# An Antibody Fv Against an Arthropod PNT Domain Protein

## The starting interface

The starting design is an antibody Fv that sits across the helices and an adjoining loop of its target, a PNT domain-containing protein from Arthropoda. All structures and binding effects described here are computed, not measured.

Target sequence: MPAQVPPLTPGTNKKMTEALKASFASWEKEQIKLNIVKDPREWNETAVEHWLSWAIREFSLEGVKLQQFCMRGKDICAMGKEAFLARAPPFMGDILWEHLEILQKGVEYTDCYPP

Starting design: VH: QVQLQQSDAELVKPGASVKISCKASGYSFLLRGVHWVKQKPEQGLEWIGYIYPFNDYTKYNEKFKGKATLTADKSSSTAYMQLNSLTSEDSAVYFCKMGAEGYWGQGTTLTVSS VL: DIVMTQSQKFMSTSLGNRVSVTCKASQNLYFVLAWFQQKPGQSPKTLIYSIPLRSSGVPDRFTGSGSGTDFTLTINNVQSEDLAEYFCQQDLSYPVTFGGGTKLEIK

Numbering is sequential along each chain and follows no antibody scheme. Binder residues carry VH or VL, and residues without a chain label belong to the target.

VH covers a nonpolar patch that includes M16, L20, F59, F91 and I95, and makes polar contacts with R57, E58, S60 and E62. VL lies along the helical surfaces from K29 to L34 and from E49 to R57. Each step modifies the best design so far and is compared with it.

## CDR-H1, CDR-H2 and their neighbours

Step 1 combines VH S28R and VH Y50V. Per the model, the pair probably lowers affinity sharply, and it is dropped. VH S28, in CDR-H1, only grazes A19 and A22, while VH Y50, in CDR-H2, rests against S60 and hydrogen-bonds to its backbone. Valine cannot supply that bond, and arginine adds bulk and charge beside two alanines. The variant cannot be placed reliably on the target, and either change could be responsible.

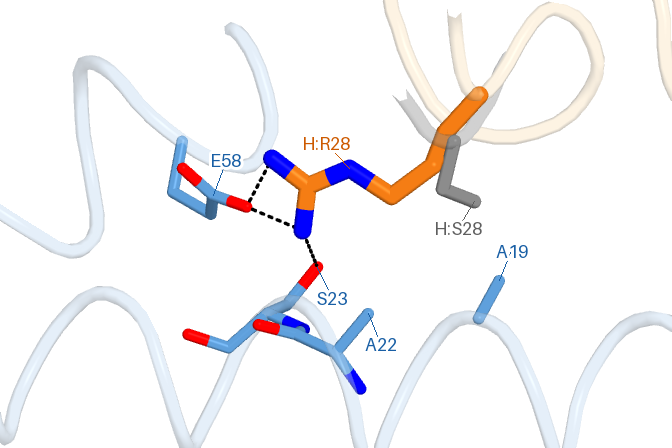
VH S28R near target A19, A22, S23 and E58, with the old side chain in gray, the new one in orange and target residues in blue. Only one of the repeated predictions is pictured each time, with dashes for its possible hydrogen bonds; the text goes by what most predictions agree on, which may be fewer bonds.

Step 2 pairs VH R32H with VH Y52F. As a result, predicted affinity increases, and both changes are carried forward. VH H32 gives up the arginine's salt bridge to E58 and hydrogen bond to S23, but stays against E58 and hydrogen-bonds to it. VH F52 loses the tyrosine's bond to the F59 backbone while keeping its contacts with F59, F91 and I95. The VH G33 backbone bond to S60 also disappears.

These contacts alone do not explain the gain. A compact histidine may fit better, or a ring without a hydroxyl may suit the nonpolar patch, but the effects cannot be separated.

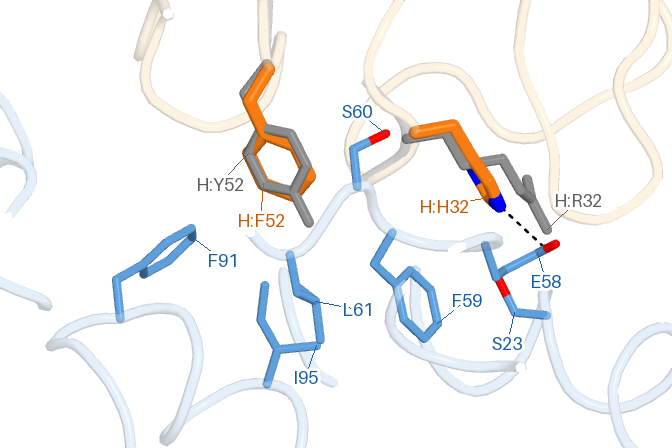
VH Y52F and VH R32H with target S23, E58, F59, S60, L61, F91 and I95.

Step 3 introduces VH Y57G in CDR-H2. What this does is greatly reduce predicted binding, so the tyrosine stays. It touches P2 and M92 and hydrogen-bonds to E62, whereas glycine makes no lasting contact. VH N55 also loses F91, and VH A100 loses its packing against R57, suggesting that the tyrosine helps seat the wider interface.

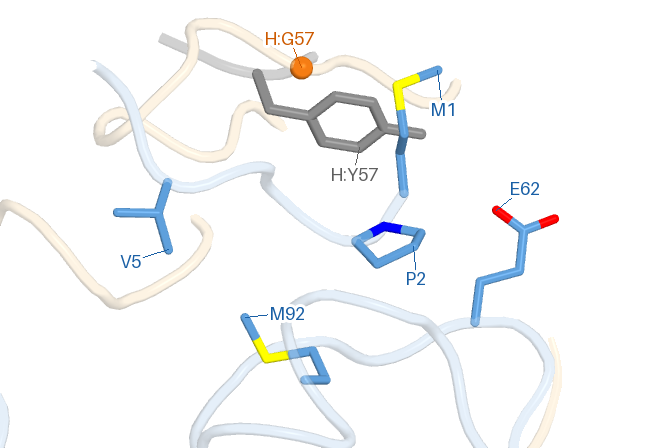
VH Y57G with target M1, P2, V5, E62 and M92.

Step 4 tests VH Y50K alone. Per the model, it probably weakens affinity severely, and it is set aside. No dependable arrangement of the complex emerges. Lysine can donate hydrogen bonds, but its flexible, charged chain is presumably a poor substitute for a rigid ring that both covers S60 and aims a hydroxyl at its backbone.

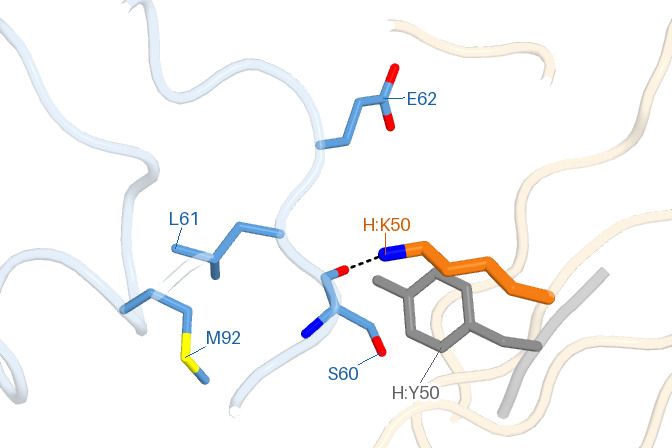
VH Y50K with target S60, L61, E62 and M92.

Step 5 joins VH L31I to VH A100P. With these changes, expected affinity falls steeply, and the pair is discarded. VH L31 lies against M16, A19, L20 and F59. VH A100, in CDR-H3, nestles against R57 and E58 and hydrogen-bonds to them through its backbone. Isoleucine preserves nonpolar character, while proline removes the backbone NH and restricts the loop. The variant's position is too uncertain to reveal new contacts.

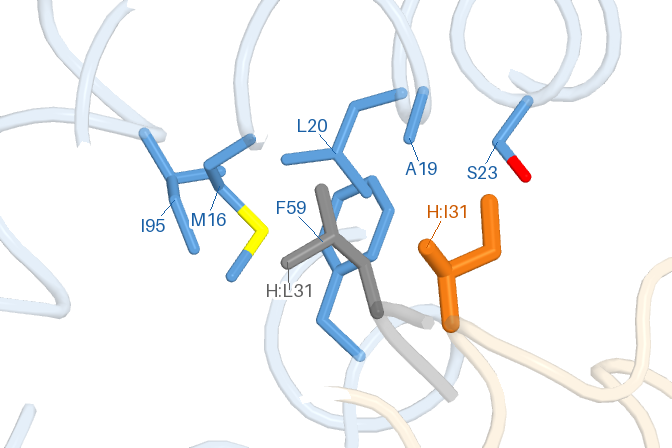
VH L31I, one of this step's changes, with target M16, A19, L20, S23, F59 and I95.

Step 6 makes VH L31I by itself. Its effect is to boost predicted binding, and it joins the best design so far. Isoleucine keeps A19, L20 and F59, though not M16, while VH Y57 gains contact with V5 and VL V32 with R57. Branching nearer the backbone may let the Fv settle more favorably. This result also points to VH A100P as the likely source of the loss in step 5.

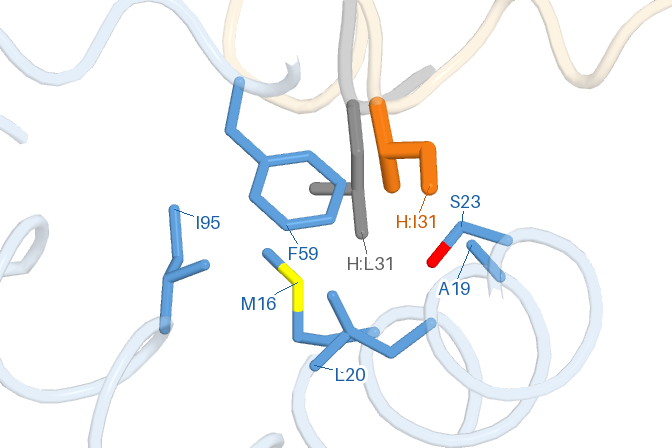
VH L31I with target M16, A19, L20, S23, F59 and I95.

## The helical face and the nonpolar patch

Step 7 makes VL V32Y in CDR-L1 and VL S50H in CDR-L2. Per the model, the combination probably cuts affinity heavily, and neither change is kept. VL V32 lies against R57, which VL S50 only brushes. Two rings may crowd a space that suits small side chains, although the variant yields no trustworthy structure in which to check this.

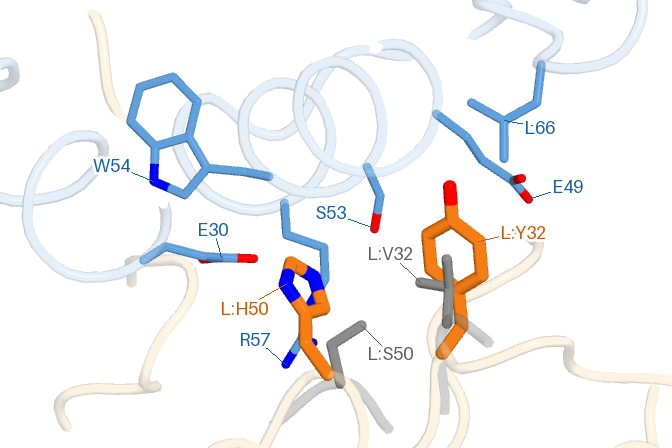
VL V32Y and VL S50H with target E30, E49, S53, W54, R57 and L66.

Step 8 combines VH S28N and VH F54T. As a result, computed affinity drops a long way, and both are left behind. VH S28 has only slight contact with A19 and A22, but VH F54 spreads over T12, K15, M16 and F91. Small, polar threonine is unlikely to cover that surface. This makes it the more plausible cause, though the binding mode is unresolved and the asparagine may contribute.

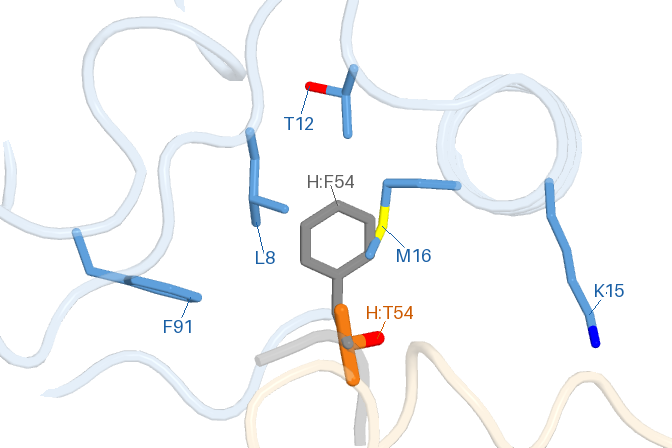
VH F54T with target L8, T12, K15, M16 and F91.

Step 9 places a ring in CDR-H3 with VH G99Y. What it does is reduce modelled binding, so glycine is retained. The glycine skims R57 and E58, and tyrosine manages only a light touch on R57. VL Y49 gains contact with R57, but VH I31 loses L20, VH F54 loses K15 and VH Y57 loses V5. The added bulk seems to shift the Fv while providing little contact of its own.

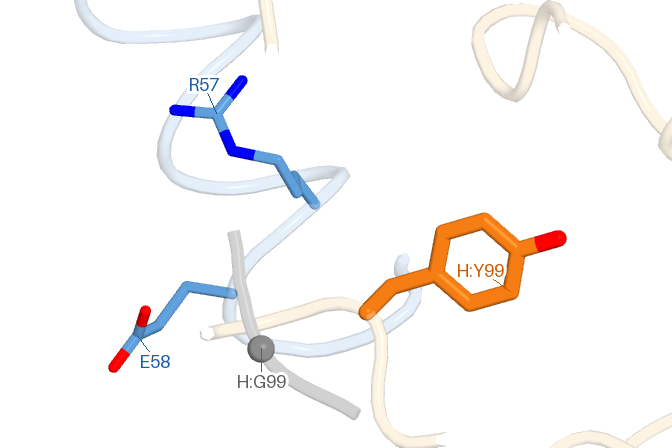
VH G99Y with target R57 and E58.

Step 10 pairs VL F31L with VL D91L. Per the model, these probably lower affinity greatly, and they go no further. VL F31 spans E49, H50 and S53, while leucine reaches only H50. VL L91, in CDR-L3, still meets R57, but removes a negative charge beside that positive side chain.

New contacts form between VH Y57 and E62, VL Y30 and the Q67 backbone, and VL Y49 and R57. However, VH F52 loses F91 and I95, and VH F54 loses T12. The damage may therefore come from disturbing the nonpolar patch, though neither change can be singled out.

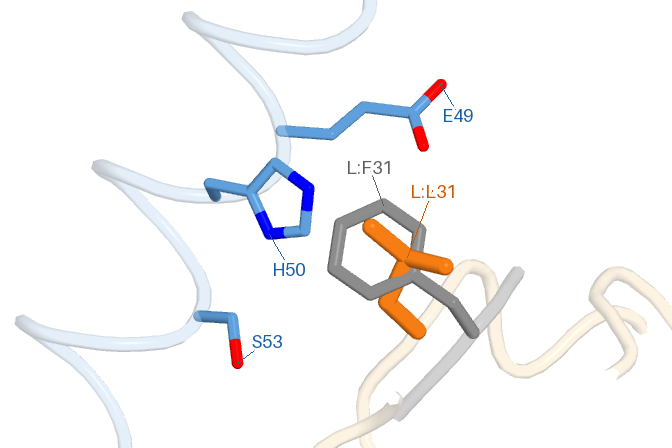
VL F31L with target E49, H50 and S53.

## Around the S60 loop and the VL edge

Step 11 combines VH Y50T and VL Y94H. Following these changes, predicted affinity decreases sharply, and both tyrosines are retained. VH Y50 bonds to the S60 backbone, and VL Y94 rests against S60 and E62. The modelled variant has no clear placement. Threonine has a hydroxyl but, like valine, lacks tyrosine's reach, which fits the earlier results at VH position 50. The histidine's own effect remains unknown.

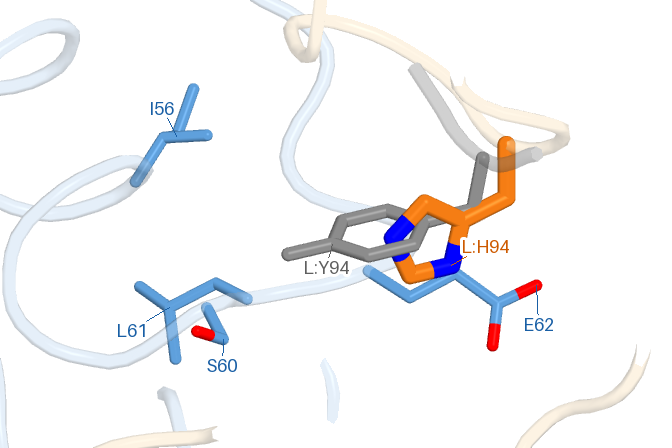
VL Y94H with target I56, S60, L61 and E62.

Step 12 makes VH F54V and VL S56L. What the pair does is greatly weaken expected binding, and it is dropped. Valine keeps F91 but loses T12, K15 and M16. Leucine cannot make the serine's hydrogen bond to K29 and finds no stable partner. VH Y27 gains a bond to E58, while VH Y57 loses M92 and VL F31 loses E49 and S53. Together with step 8, this suggests that VH position 54 needs a broad side chain, although it is never changed alone.

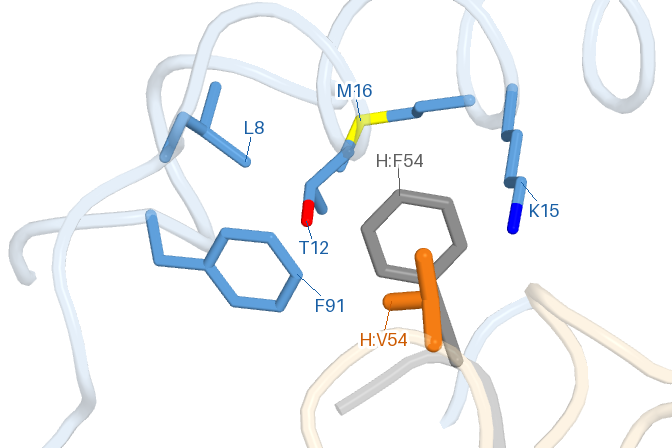
VH F54V with target L8, T12, K15, M16 and F91.

Step 13 pairs VH Y57G with VL R54G. Per the model, affinity probably suffers a large loss, and the pair is not adopted. At this stage VH Y57 touches V5 and M92 and bonds to E62, while VL R54 bonds to K33 through its backbone. Glycine could preserve a backbone bond, but the variant's geometry is too uncertain to tell. Since VH Y57G was costly alone, little can be inferred about VL R54G.

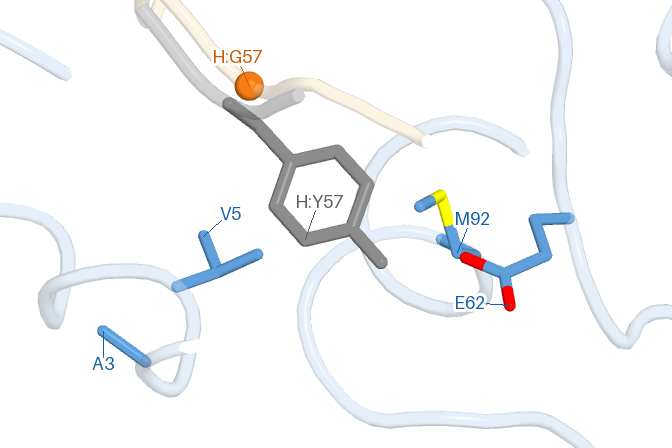
VH Y57G, with the variant laid onto the earlier design's pose, beside target A3, V5, E62 and M92.

Step 14 introduces VH G33Y in CDR-H1. As a result, computed affinity declines steeply, so glycine stays. It sits in light contact with E58 and S60, and with tyrosine there the model finds no convincing fit. The ring probably lacks room: a residue that makes little contact is not necessarily next to empty space.

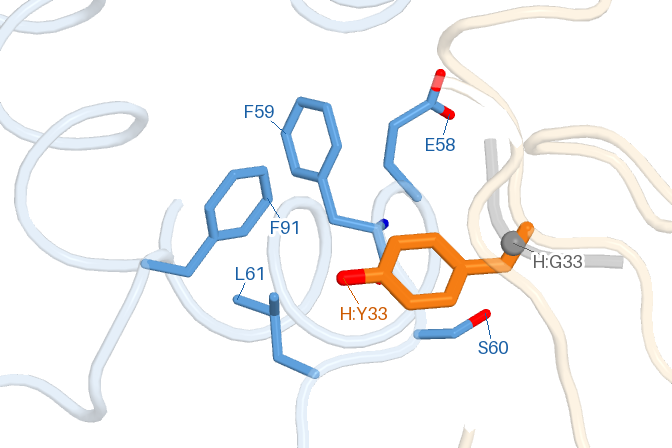
VH G33Y with target E58, F59, S60, L61 and F91.

Step 15 combines VL V32T and VL D91E. What these do is boost predicted binding, and both are kept. Threonine, close to valine in shape, holds the R57 contact while also touching and hydrogen-bonding to S53. Glutamate remains against R57 and preserves the negative charge, though no salt bridge is seen. VH Y57 loses V5, and VL F31 loses E49 and S53, so those particular contacts appear dispensable. The new hydrogen bond is a plausible benefit, but the credit belongs to the pair.

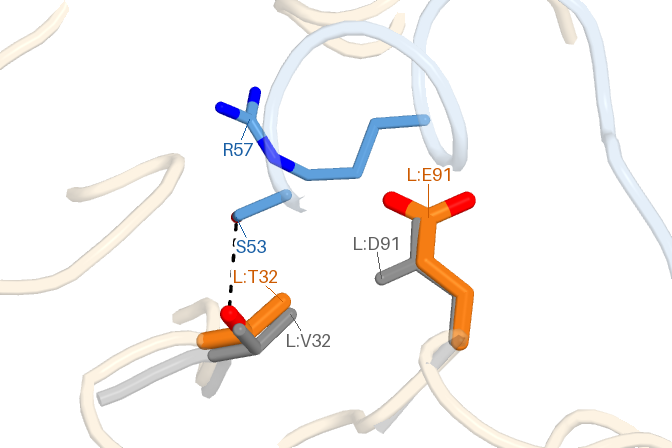
VL V32T and VL D91E with target S53 and R57.

## The assembled complex

The best design overall carries VH L31I, VH R32H, VH Y52F, VL V32T and VL D91E. It is predicted to bind far better than the starting design, and its interface is modelled with confidence. In this structure, VH I31 also reaches M16, VH H32 bonds to both S23 and E58, and VH F52 contacts F91 and I95.

Final design: VH: QVQLQQSDAELVKPGASVKISCKASGYSFLIHGVHWVKQKPEQGLEWIGYIFPFNDYTKYNEKFKGKATLTADKSSSTAYMQLNSLTSEDSAVYFCKMGAEGYWGQGTTLTVSS VL: DIVMTQSQKFMSTSLGNRVSVTCKASQNLYFTLAWFQQKPGQSPKTLIYSIPLRSSGVPDRFTGSGSGTDFTLTINNVQSEDLAEYFCQQELSYPVTFGGGTKLEIK

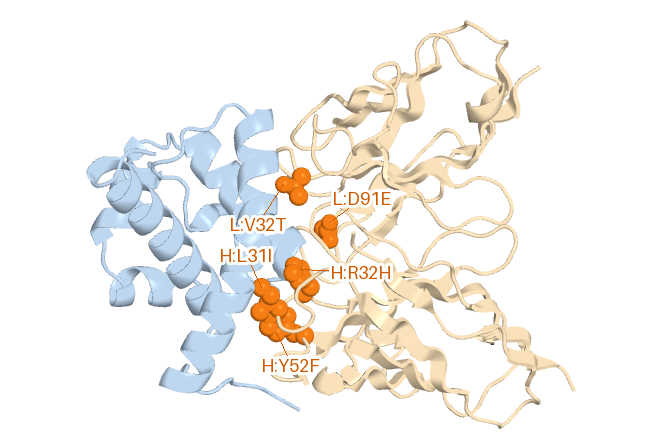
The whole final complex, with the target in pale blue, the binder in pale orange and side chains that differ from the start as orange spheres.

## What the target wants

The predictions favor shaped nonpolar side chains over M16, A19, L20, F59, F91 and I95: isoleucine at VH 31 and, less directly tested, phenylalanines at VH 52 and VH 54. Along the loop from S60 to E62, they favor tyrosines at VH 50 and VH 57, each offering a ring and a hydrogen bond. VH H35, VH K59 and VL Y94 complete this site in the final model.

Around S53, R57 and E58, the favored design uses histidine at VH 32, threonine at VL 32, an acid at VL 91 and the backbone of VH A100. Apart from the backbone contact, these choices come from paired changes and are less certain individually.

The predictions argue against bulky rings at VH G33 and VH G99, against replacing the tyrosines at VH 50 and VH 57, and probably against proline at VH 100. Shrinking VH F54 and crowding R57 from VL also look unfavorable. Overall, they favor modest adjustments of shape and hydrogen bonding that leave the main aromatic contacts in place.